The target is TusC, a subunit of a sulfurtransferase complex from Gammaproteobacteria.

Target sequence: MTYSICIISTKSPYRGYSAKEALDTVMTSSSYNISTNLLLMGDGVYQIVAAQSPEQLSRKNLAALFKSLPLYGIEKVYVDETSLTERNLNAEQLLPNHEILTTAQLQTLLNKHNRILSF

Starting minibinder sequence: NRVAEGKPLAILYALTAHDLMLGKTIAEQEAIVDDYSAAVKAKFDPNDPDDKEVIDAADRLFGRVRAEIN

Structure prediction before any mutation:
């Protein structure tokens, strides 16, 4: 295997198609044995915030997709620390199976991939 | 279901185009993206609502790939 990809997902889960489409891409890519990682940055970090209410329908559906990622071989989702800090979010507010990366760690992650595609 | 099968197909075509773009001229990258987009969309009928959903998703995805042309 010579192709590996990091999907960067940057958009809020509350509007538009981008958050779901990034997850679909990650799941499809990994299902076809492409080495695939997901990195949440910018407003994309809201995608992994744990819902406190069962009536948040979009949050509930997206949370189920994140929980299914290990079935696709994606054991954890990477999250930009700076994006969390700028939004007053901390690790305790996030769904399980994430890893928060400093800027230096983020650069190291990205350097391990042949390709990067942003949503 | 056409949506459930079509969207992964569009993803695979887009990722293949994305990989093939590496090291190509701008004109070559544009041709690759155009060719792969057209090839996958040709499998779907724009007058069928489910197929239209796949076509629209493909257009969005190839737009993201096209934005990487350099």
């Amino acid at each position: 295997m010579t192709y590996s990809i990091c999907i960067i997902s940057t958009k809020s889960p509350y509007r538009g198609y981008s958050a779901k489409e990034a997850l679909d891409t990650v799941m499809t890519s990994s299902s076809y044995n492409i080495s695939t990682n997901l990195l949440l940055m910018g407003d994309g970090v809201y995608q992994i915030v744990a819902a406190q209410s069962p009536e948040q329908l979009s949050r509930k559906n997206l949370a189920a997709l994140f929980k299914s990622l290990p079935l696709y071989g994606i054991e954890k989702v990477y999250v930009d620390e700076t994006s969390l800090t700028e939004r007053n979010l901390n690790a305790e507010q996030l769904l399980p199976n994430h890893e928060i990366l400093t800027t230096a760690q983020l650069q190291t992650l990205l350097n391990k991939h042949n390709r990067i595609l942003s949503f | 279901n056409r949506v459930a099968e079509g969207k992964p197909l569009a993803i695979l075509y887009a990722l293949t185009a994305h990989d093939l773009m590496l090291g190509k001229t701008i004109a070559e990258q544009e041709a690759i993206v155009d060719d792969y987009s057209a090839a996958v969309k040709a499998k779907f009928d724009p007058n069928d609502p489910d197929d239209k959903e796949v076509i629209d998703a493909a257009d969005r995805l190839f737009g993201r790939v096209r934005a990487e042309i350099n």

All structures and binding outcomes described here are computational predictions, and none comes from a laboratory measurement.

The first trial makes the replacement Arg64→Gln in the binder's third helix, and predicted binding is much weaker than for the parent (the best design so far, here the starting one). Arg64 forms a salt bridge with target Glu21, hydrogen-bonds to target Ser18 and lies against target Phe119. Glutamine is shorter and uncharged, so it probably cannot serve all these partners, although the variant cannot be placed reliably enough to tell. Arg64 stays.

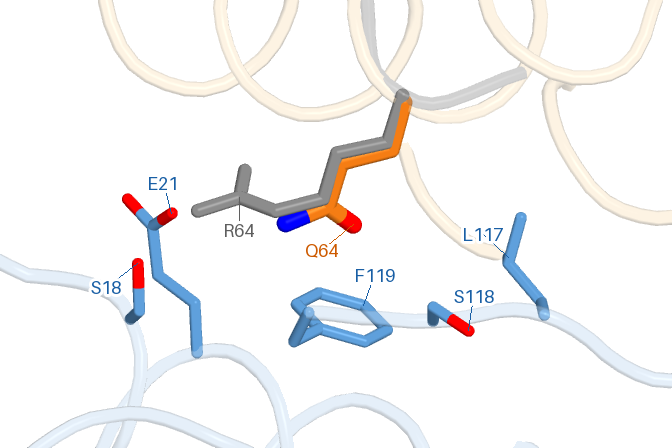
Arg64→Gln is overlaid on the parent's pose near target Ser18, Glu21 and Phe119, with the old side chain in gray, the new one in orange and target residues in blue. Each close-up shows one of several predicted models, with close polar atoms joined by dashes; the text goes by what most predictions agree on, which may be fewer bonds.

Glu68→Tyr, near the end of the third helix, has a negative predicted effect and is not kept. Glutamate only grazes the target strand from Ile116 to Ser118, whereas tyrosine rests on Ile116 and Leu117 and hydrogen-bonds to the backbone of Ile116 and Ser118. Elsewhere, binder His18 trades its hydrogen bond to target Tyr3 for one to the Ile116 backbone, and both His18 and binder Val65 lose contact with target Leu117. The ring may gain its contacts at the expense of existing packing.

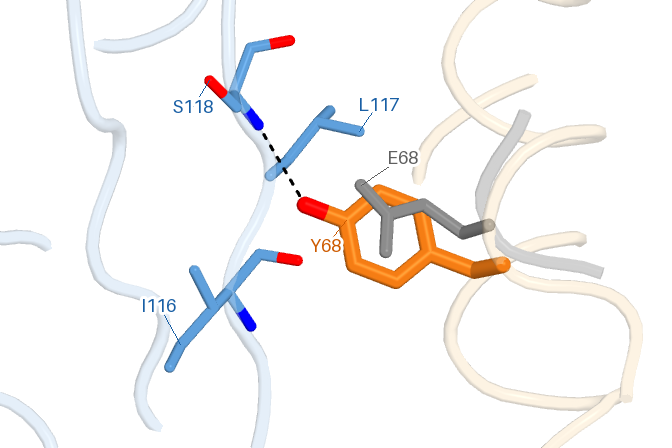
Glu68→Tyr is shown with target Ile116, Leu117 and Ser118.

Combining Leu15→Tyr in the first helix with Arg64→Leu gives a design far inferior by the score, and the parent stands. Leu15 sits against Thr25 and Ser29 of the target helix, where tyrosine may be too large, and leucine at position 64 cannot form the salt bridge to target Glu21. The variant has no dependable binding geometry, and either replacement could be responsible.

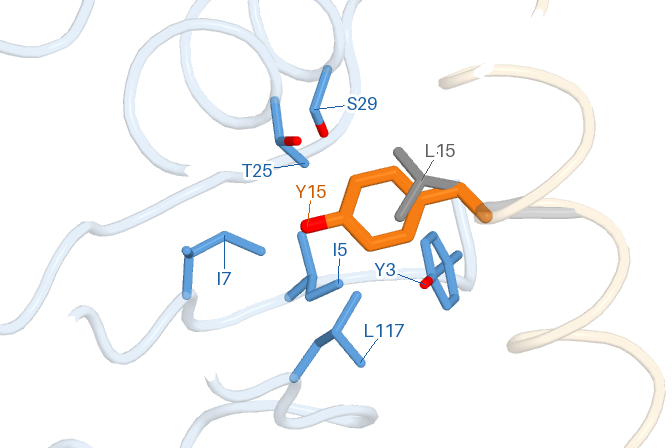
Leu15→Tyr is superimposed on the parent's pose beside target Thr25, Ser29 and Leu117.

With Leu12→Lys in the first helix, predicted binding is stronger, and the variant becomes the parent. Leucine touches target Thr28 and Tyr32, while lysine keeps only Tyr32. Binder His18 and Asp19 also lose their contacts with target Tyr3, so the contacts alone do not explain the gain. One possibility is that lysine's methylene groups cover the aromatic ring adequately while its charged tip remains in water.

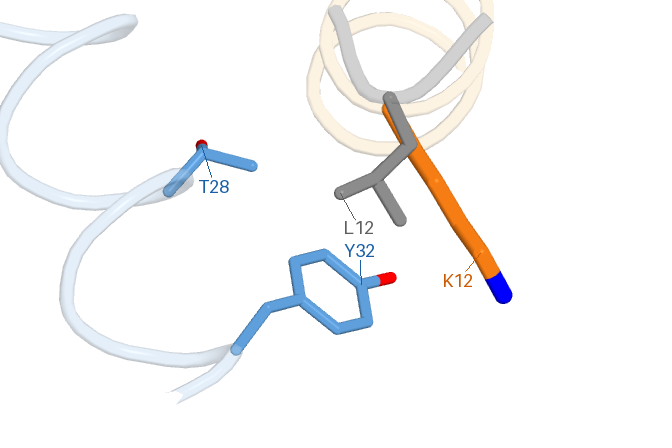
Leu12→Lys appears next to target Thr28 and Tyr32.

Asp19→Trp in the first helix, made together with Glu68→Ile, is expected to reduce affinity sharply, and neither is retained. Tryptophan spreads over target Tyr3, Asn114 and Arg115 but gives up aspartate's salt bridge to Arg115. Glu68 contacts target Leu117 in this parent, whereas isoleucine merely brushes target Arg115 and Ile116. Binder Arg60 also loses its packing against target Glu21. The broader hydrophobic contact at position 19 does not rescue the pair, though the cost cannot be assigned to one replacement.

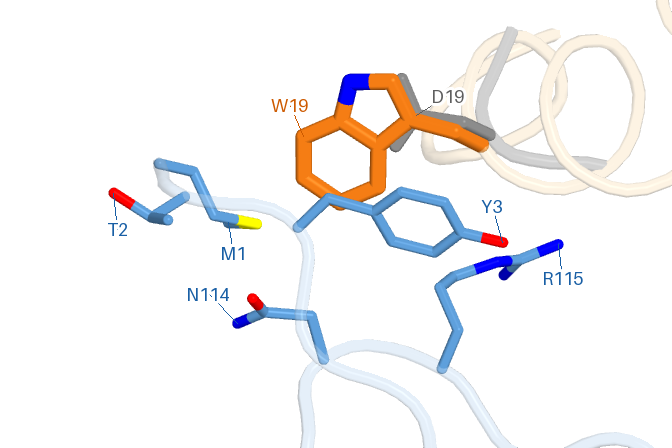
Asp19→Trp is drawn with target Tyr3, Asn114 and Arg115.

The next trial pairs Leu15→Phe with Glu68→Gln, and the predicted effect is strongly negative, leaving the parent unchanged. No trustworthy arrangement of the complex emerges. A rigid ring may fit poorly where leucine meets target Thr25 and Ser29. Glutamine preserves the size of the side chain beside target Leu117, but the loss of its charge could also contribute.

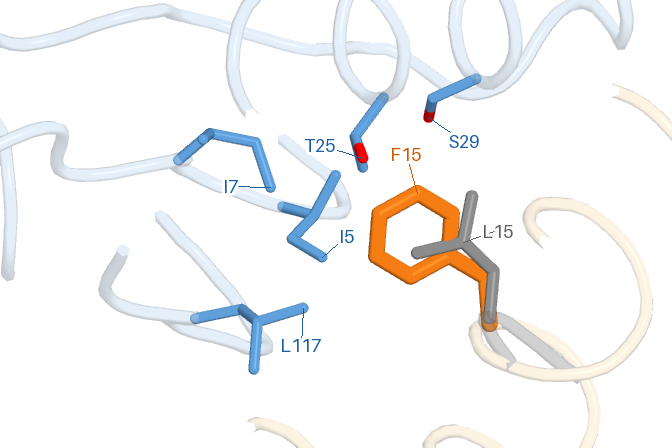
Leu15→Phe is placed on the parent's pose among target Ile5, Ile7, Thr25 and Ser29.

Pro8→Arg and Asp19→Arg, both in the first helix, are together expected to enhance affinity, and both pass into the new parent. Position 8 makes only glancing contact with target Thr28 before and after. Position 19 exchanges its packing and salt bridge with target Arg115 for packing against target Tyr3, while binder Arg60 stops packing against target Glu21 but keeps their salt bridge. Arginine's long chain and flat guanidinium group suit an aromatic neighbor, and removing proline may favor the helix, but the trial does not separate these explanations.

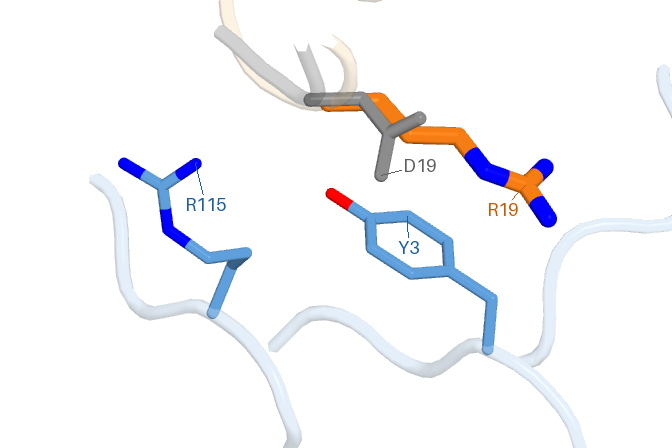
Asp19→Arg is shown alongside target Tyr3 and Arg115.

Predicted binding is weaker with Leu22→Phe, in the loop after the first helix, so leucine remains. Both side chains lie against target Arg115, but in the variant binder His18 loses the hydrogen bonds it makes to that residue in the current parent. The larger ring finds no new partner and may disturb this neighboring polar arrangement.

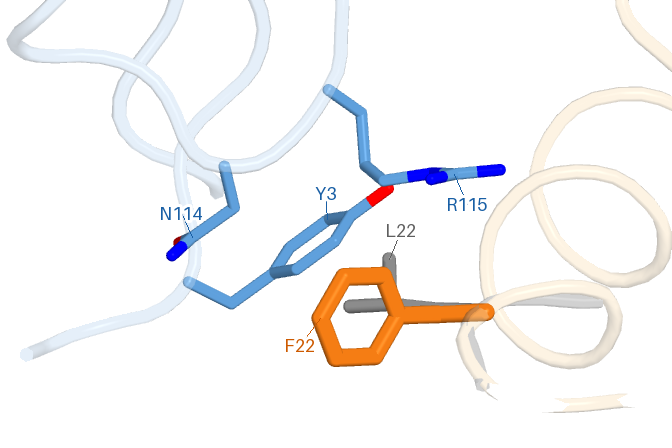
Leu22→Phe is seen with target Tyr3, Asn114 and Arg115.

Val65→Tyr, in the third helix, is far inferior by the score and is discarded. Valine and tyrosine both contact target Leu117, so the contacts leave the large drop unexplained. A plausible inference is that this spot suits a compact hydrophobic group and accommodates a long ring with a polar hydroxyl poorly.

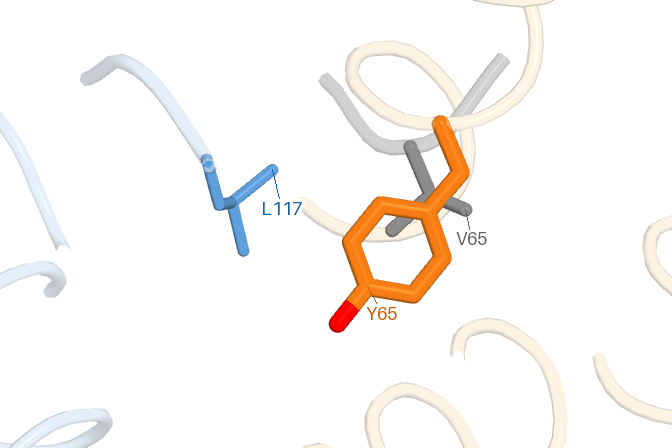
Val65→Tyr is drawn beside target Leu117.

When Ile11→Asn and Leu15→His are made together in the first helix, predicted binding is much weaker, and the parent is kept. Ile11 covers target Asp24, Thr25 and Thr28, and Leu15 continues that surface over Thr25 and Ser29. These target residues are polar, but they also offer carbon atoms for aliphatic side chains to lie against. The variant's placement is uncertain; the two polar replacements presumably break up this patch, in unknown shares.

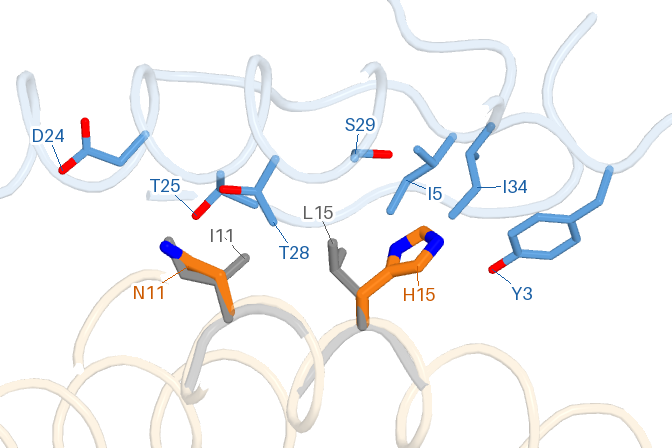
Ile11→Asn and Leu15→His are overlaid on the parent's pose near target Asp24, Thr25, Thr28 and Ser29.

Arg19→Lys leaves predicted binding essentially unchanged, and the parent keeps arginine. Lysine rests against target Tyr3 just as arginine does. This suggests that the guanidinium group is not specifically required, and that another long, flexible, positive side chain serves about equally well.

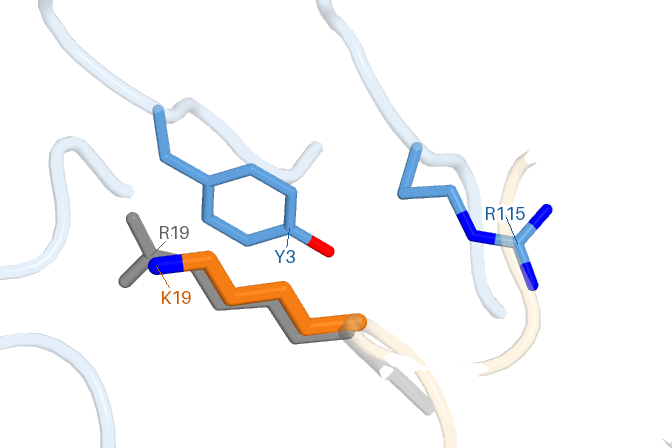
Arg19→Lys appears with target Tyr3 and Arg115.

In the third helix, Arg60→Val has a strongly negative predicted effect and is dropped. Arginine forms a salt bridge with target Glu21, which the short, neutral valine scarcely reaches. Binder Arg64 gains packing against Glu21, apparently without compensating. This glutamate seems best served by both arginines, although valine's low helix propensity may add to the cost.

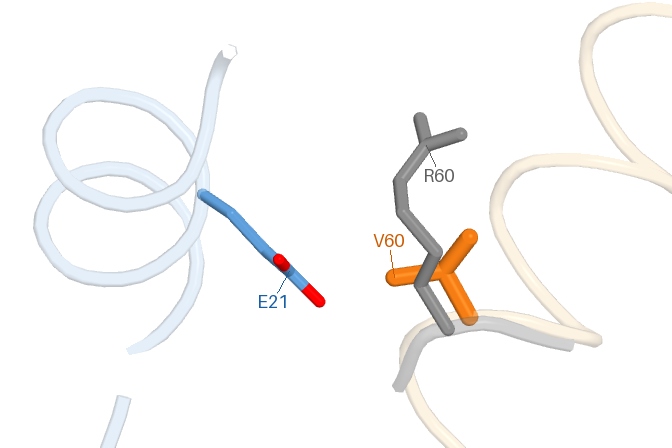
Arg60→Val is shown next to target Glu21.

A large reduction in affinity is expected from Leu22→Phe combined with Arg64→Phe, and neither is carried forward. Phe64 keeps the contact with target Phe119 but loses the hydrogen bond to target Ser18 and the salt bridge to Glu21. Phe22 only skims target Asn114 and Arg115, and binder Val65 parts from target Leu117. Because Leu22→Phe alone costs less in the same parent, the further loss points to position 64, where aromatic packing seems a poor substitute for polar interactions.

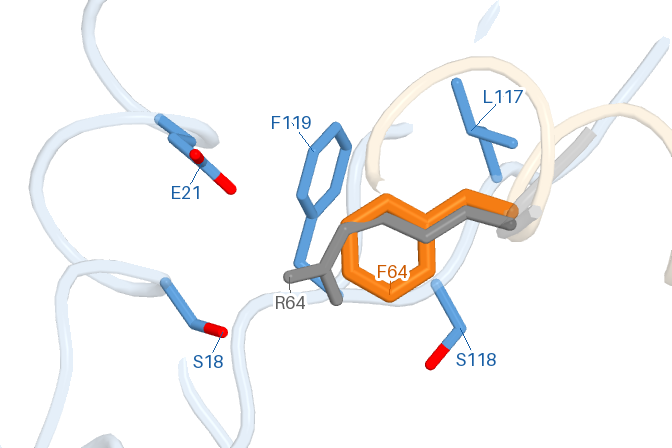
Arg64→Phe is drawn among target Ser18, Glu21 and Phe119.

Ile11→Arg with Val65→Met makes predicted binding far weaker, and the parent again stands. Arginine could in principle pair with target Asp24, but it replaces the branched hydrophobic group that fits against Asp24, Thr25 and Thr28. Methionine lengthens the side chain facing target Leu117. With no reliable model of this complex and neither replacement tried alone, the cause remains open.

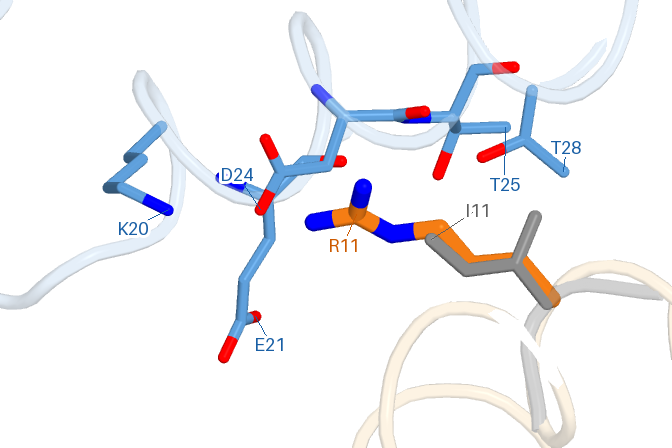
Ile11→Arg is superimposed on the parent's pose beside target Glu21, Asp24, Thr25 and Thr28.

The loop replacement Leu22→Trp is inferior by the score and is not adopted. Tryptophan contacts target Arg115 as leucine does, so no lost interaction accounts for the result. Taken with the phenylalanine variant, it suggests that this position prefers a moderate aliphatic side chain to an aromatic ring.

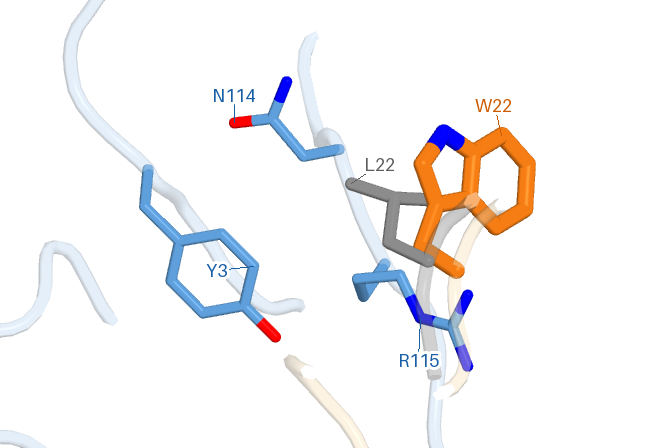
Leu22→Trp is shown with target Tyr3, Asn114 and Arg115.

For Leu22→Glu together with Arg60→Lys, the predicted effect is strongly negative, and both are set aside. Glu22 lies against target Arg115 without forming the salt bridge that their opposite charges might suggest. Lys60 retains the salt bridge to target Glu21 and adds packing against it, so the contacts offer little explanation. Partial burial of an unpaired carboxylate could be costly, as could lysine's more limited hydrogen bonding.

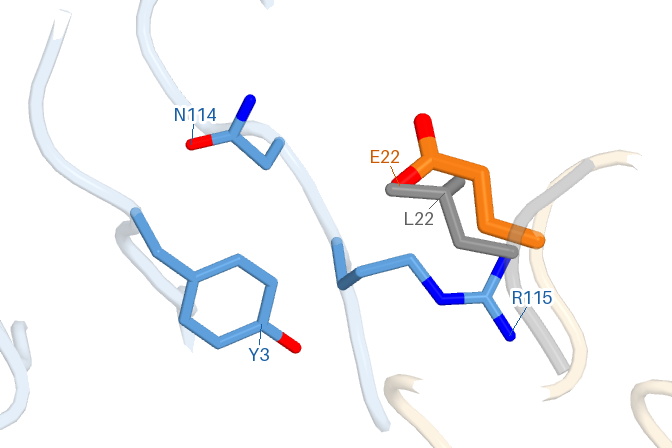
Leu22→Glu appears beside target Tyr3, Asn114 and Arg115.

Arg8→Asp, early in the first helix, is expected to reduce affinity, and arginine stays. Aspartate makes a hydrogen bond to target Thr28, which arginine hardly contacts, so the outcome runs against the local gain. The bond may not repay the cost of stripping water from the carboxylate, or a negative charge may be unfavorable near the target helix bearing Glu21 and Asp24.

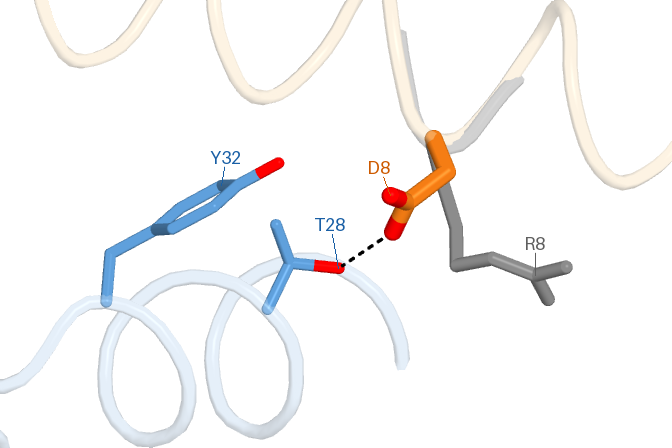
Arg8→Asp is drawn with target Thr28 and Tyr32.

The best design overall carries Pro8→Arg, Leu12→Lys and Asp19→Arg. Its predicted binding is much stronger than that of the starting design, and its interface is modelled with confidence.

Final minibinder sequence: NRVAEGKRLAIKYALTAHRLMLGKTIAEQEAIVDDYSAAVKAKFDPNDPDDKEVIDAADRLFGRVRAEIN

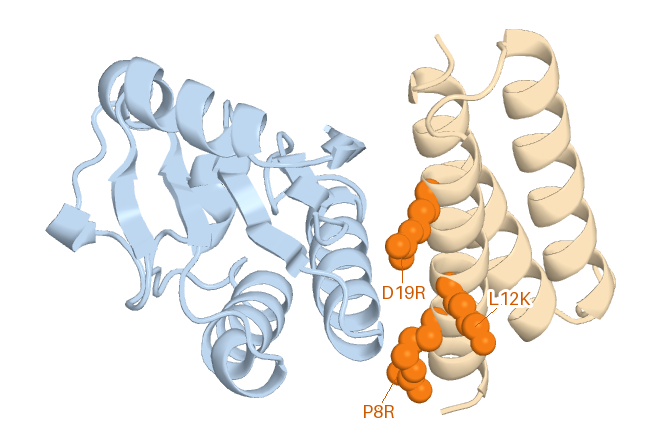
The whole final complex is shown with the target in pale blue, the binder in pale orange and the side chains that differ from the start as orange spheres.

Against TusC, the predictions favor a binder that combines compact hydrophobic packing with long, positive side chains. On the binder's third helix, Arg60 and Arg64 both pair with target Glu21, and Arg64 also reaches target Ser18 and Phe119; a shorter, neutral residue at either position carries a large predicted cost. Binder Leu61, which is never varied, contacts target Phe119, and the small Val65 fits target Leu117. On the first helix, aliphatic Ile11 and Leu15 cover the target surface from Asp24 to Ser29, although the evidence for them comes only from paired replacements.

Around this center, the predictions favor binder Lys12 against target Tyr32, arginine or lysine at position 19 against target Tyr3, and arginine over aspartate at position 8. They also favor keeping binder Leu22 beside target Arg115, with the hydrogen bonds from binder His18 to that arginine intact. They disfavor aromatic residues at binder positions 22, 64, 65 and 68 and, less certainly, bulky or polar residues at 11 and 15. An added hydrogen bond or a larger side chain is no assurance of stronger predicted binding, particularly when neighboring contacts are lost.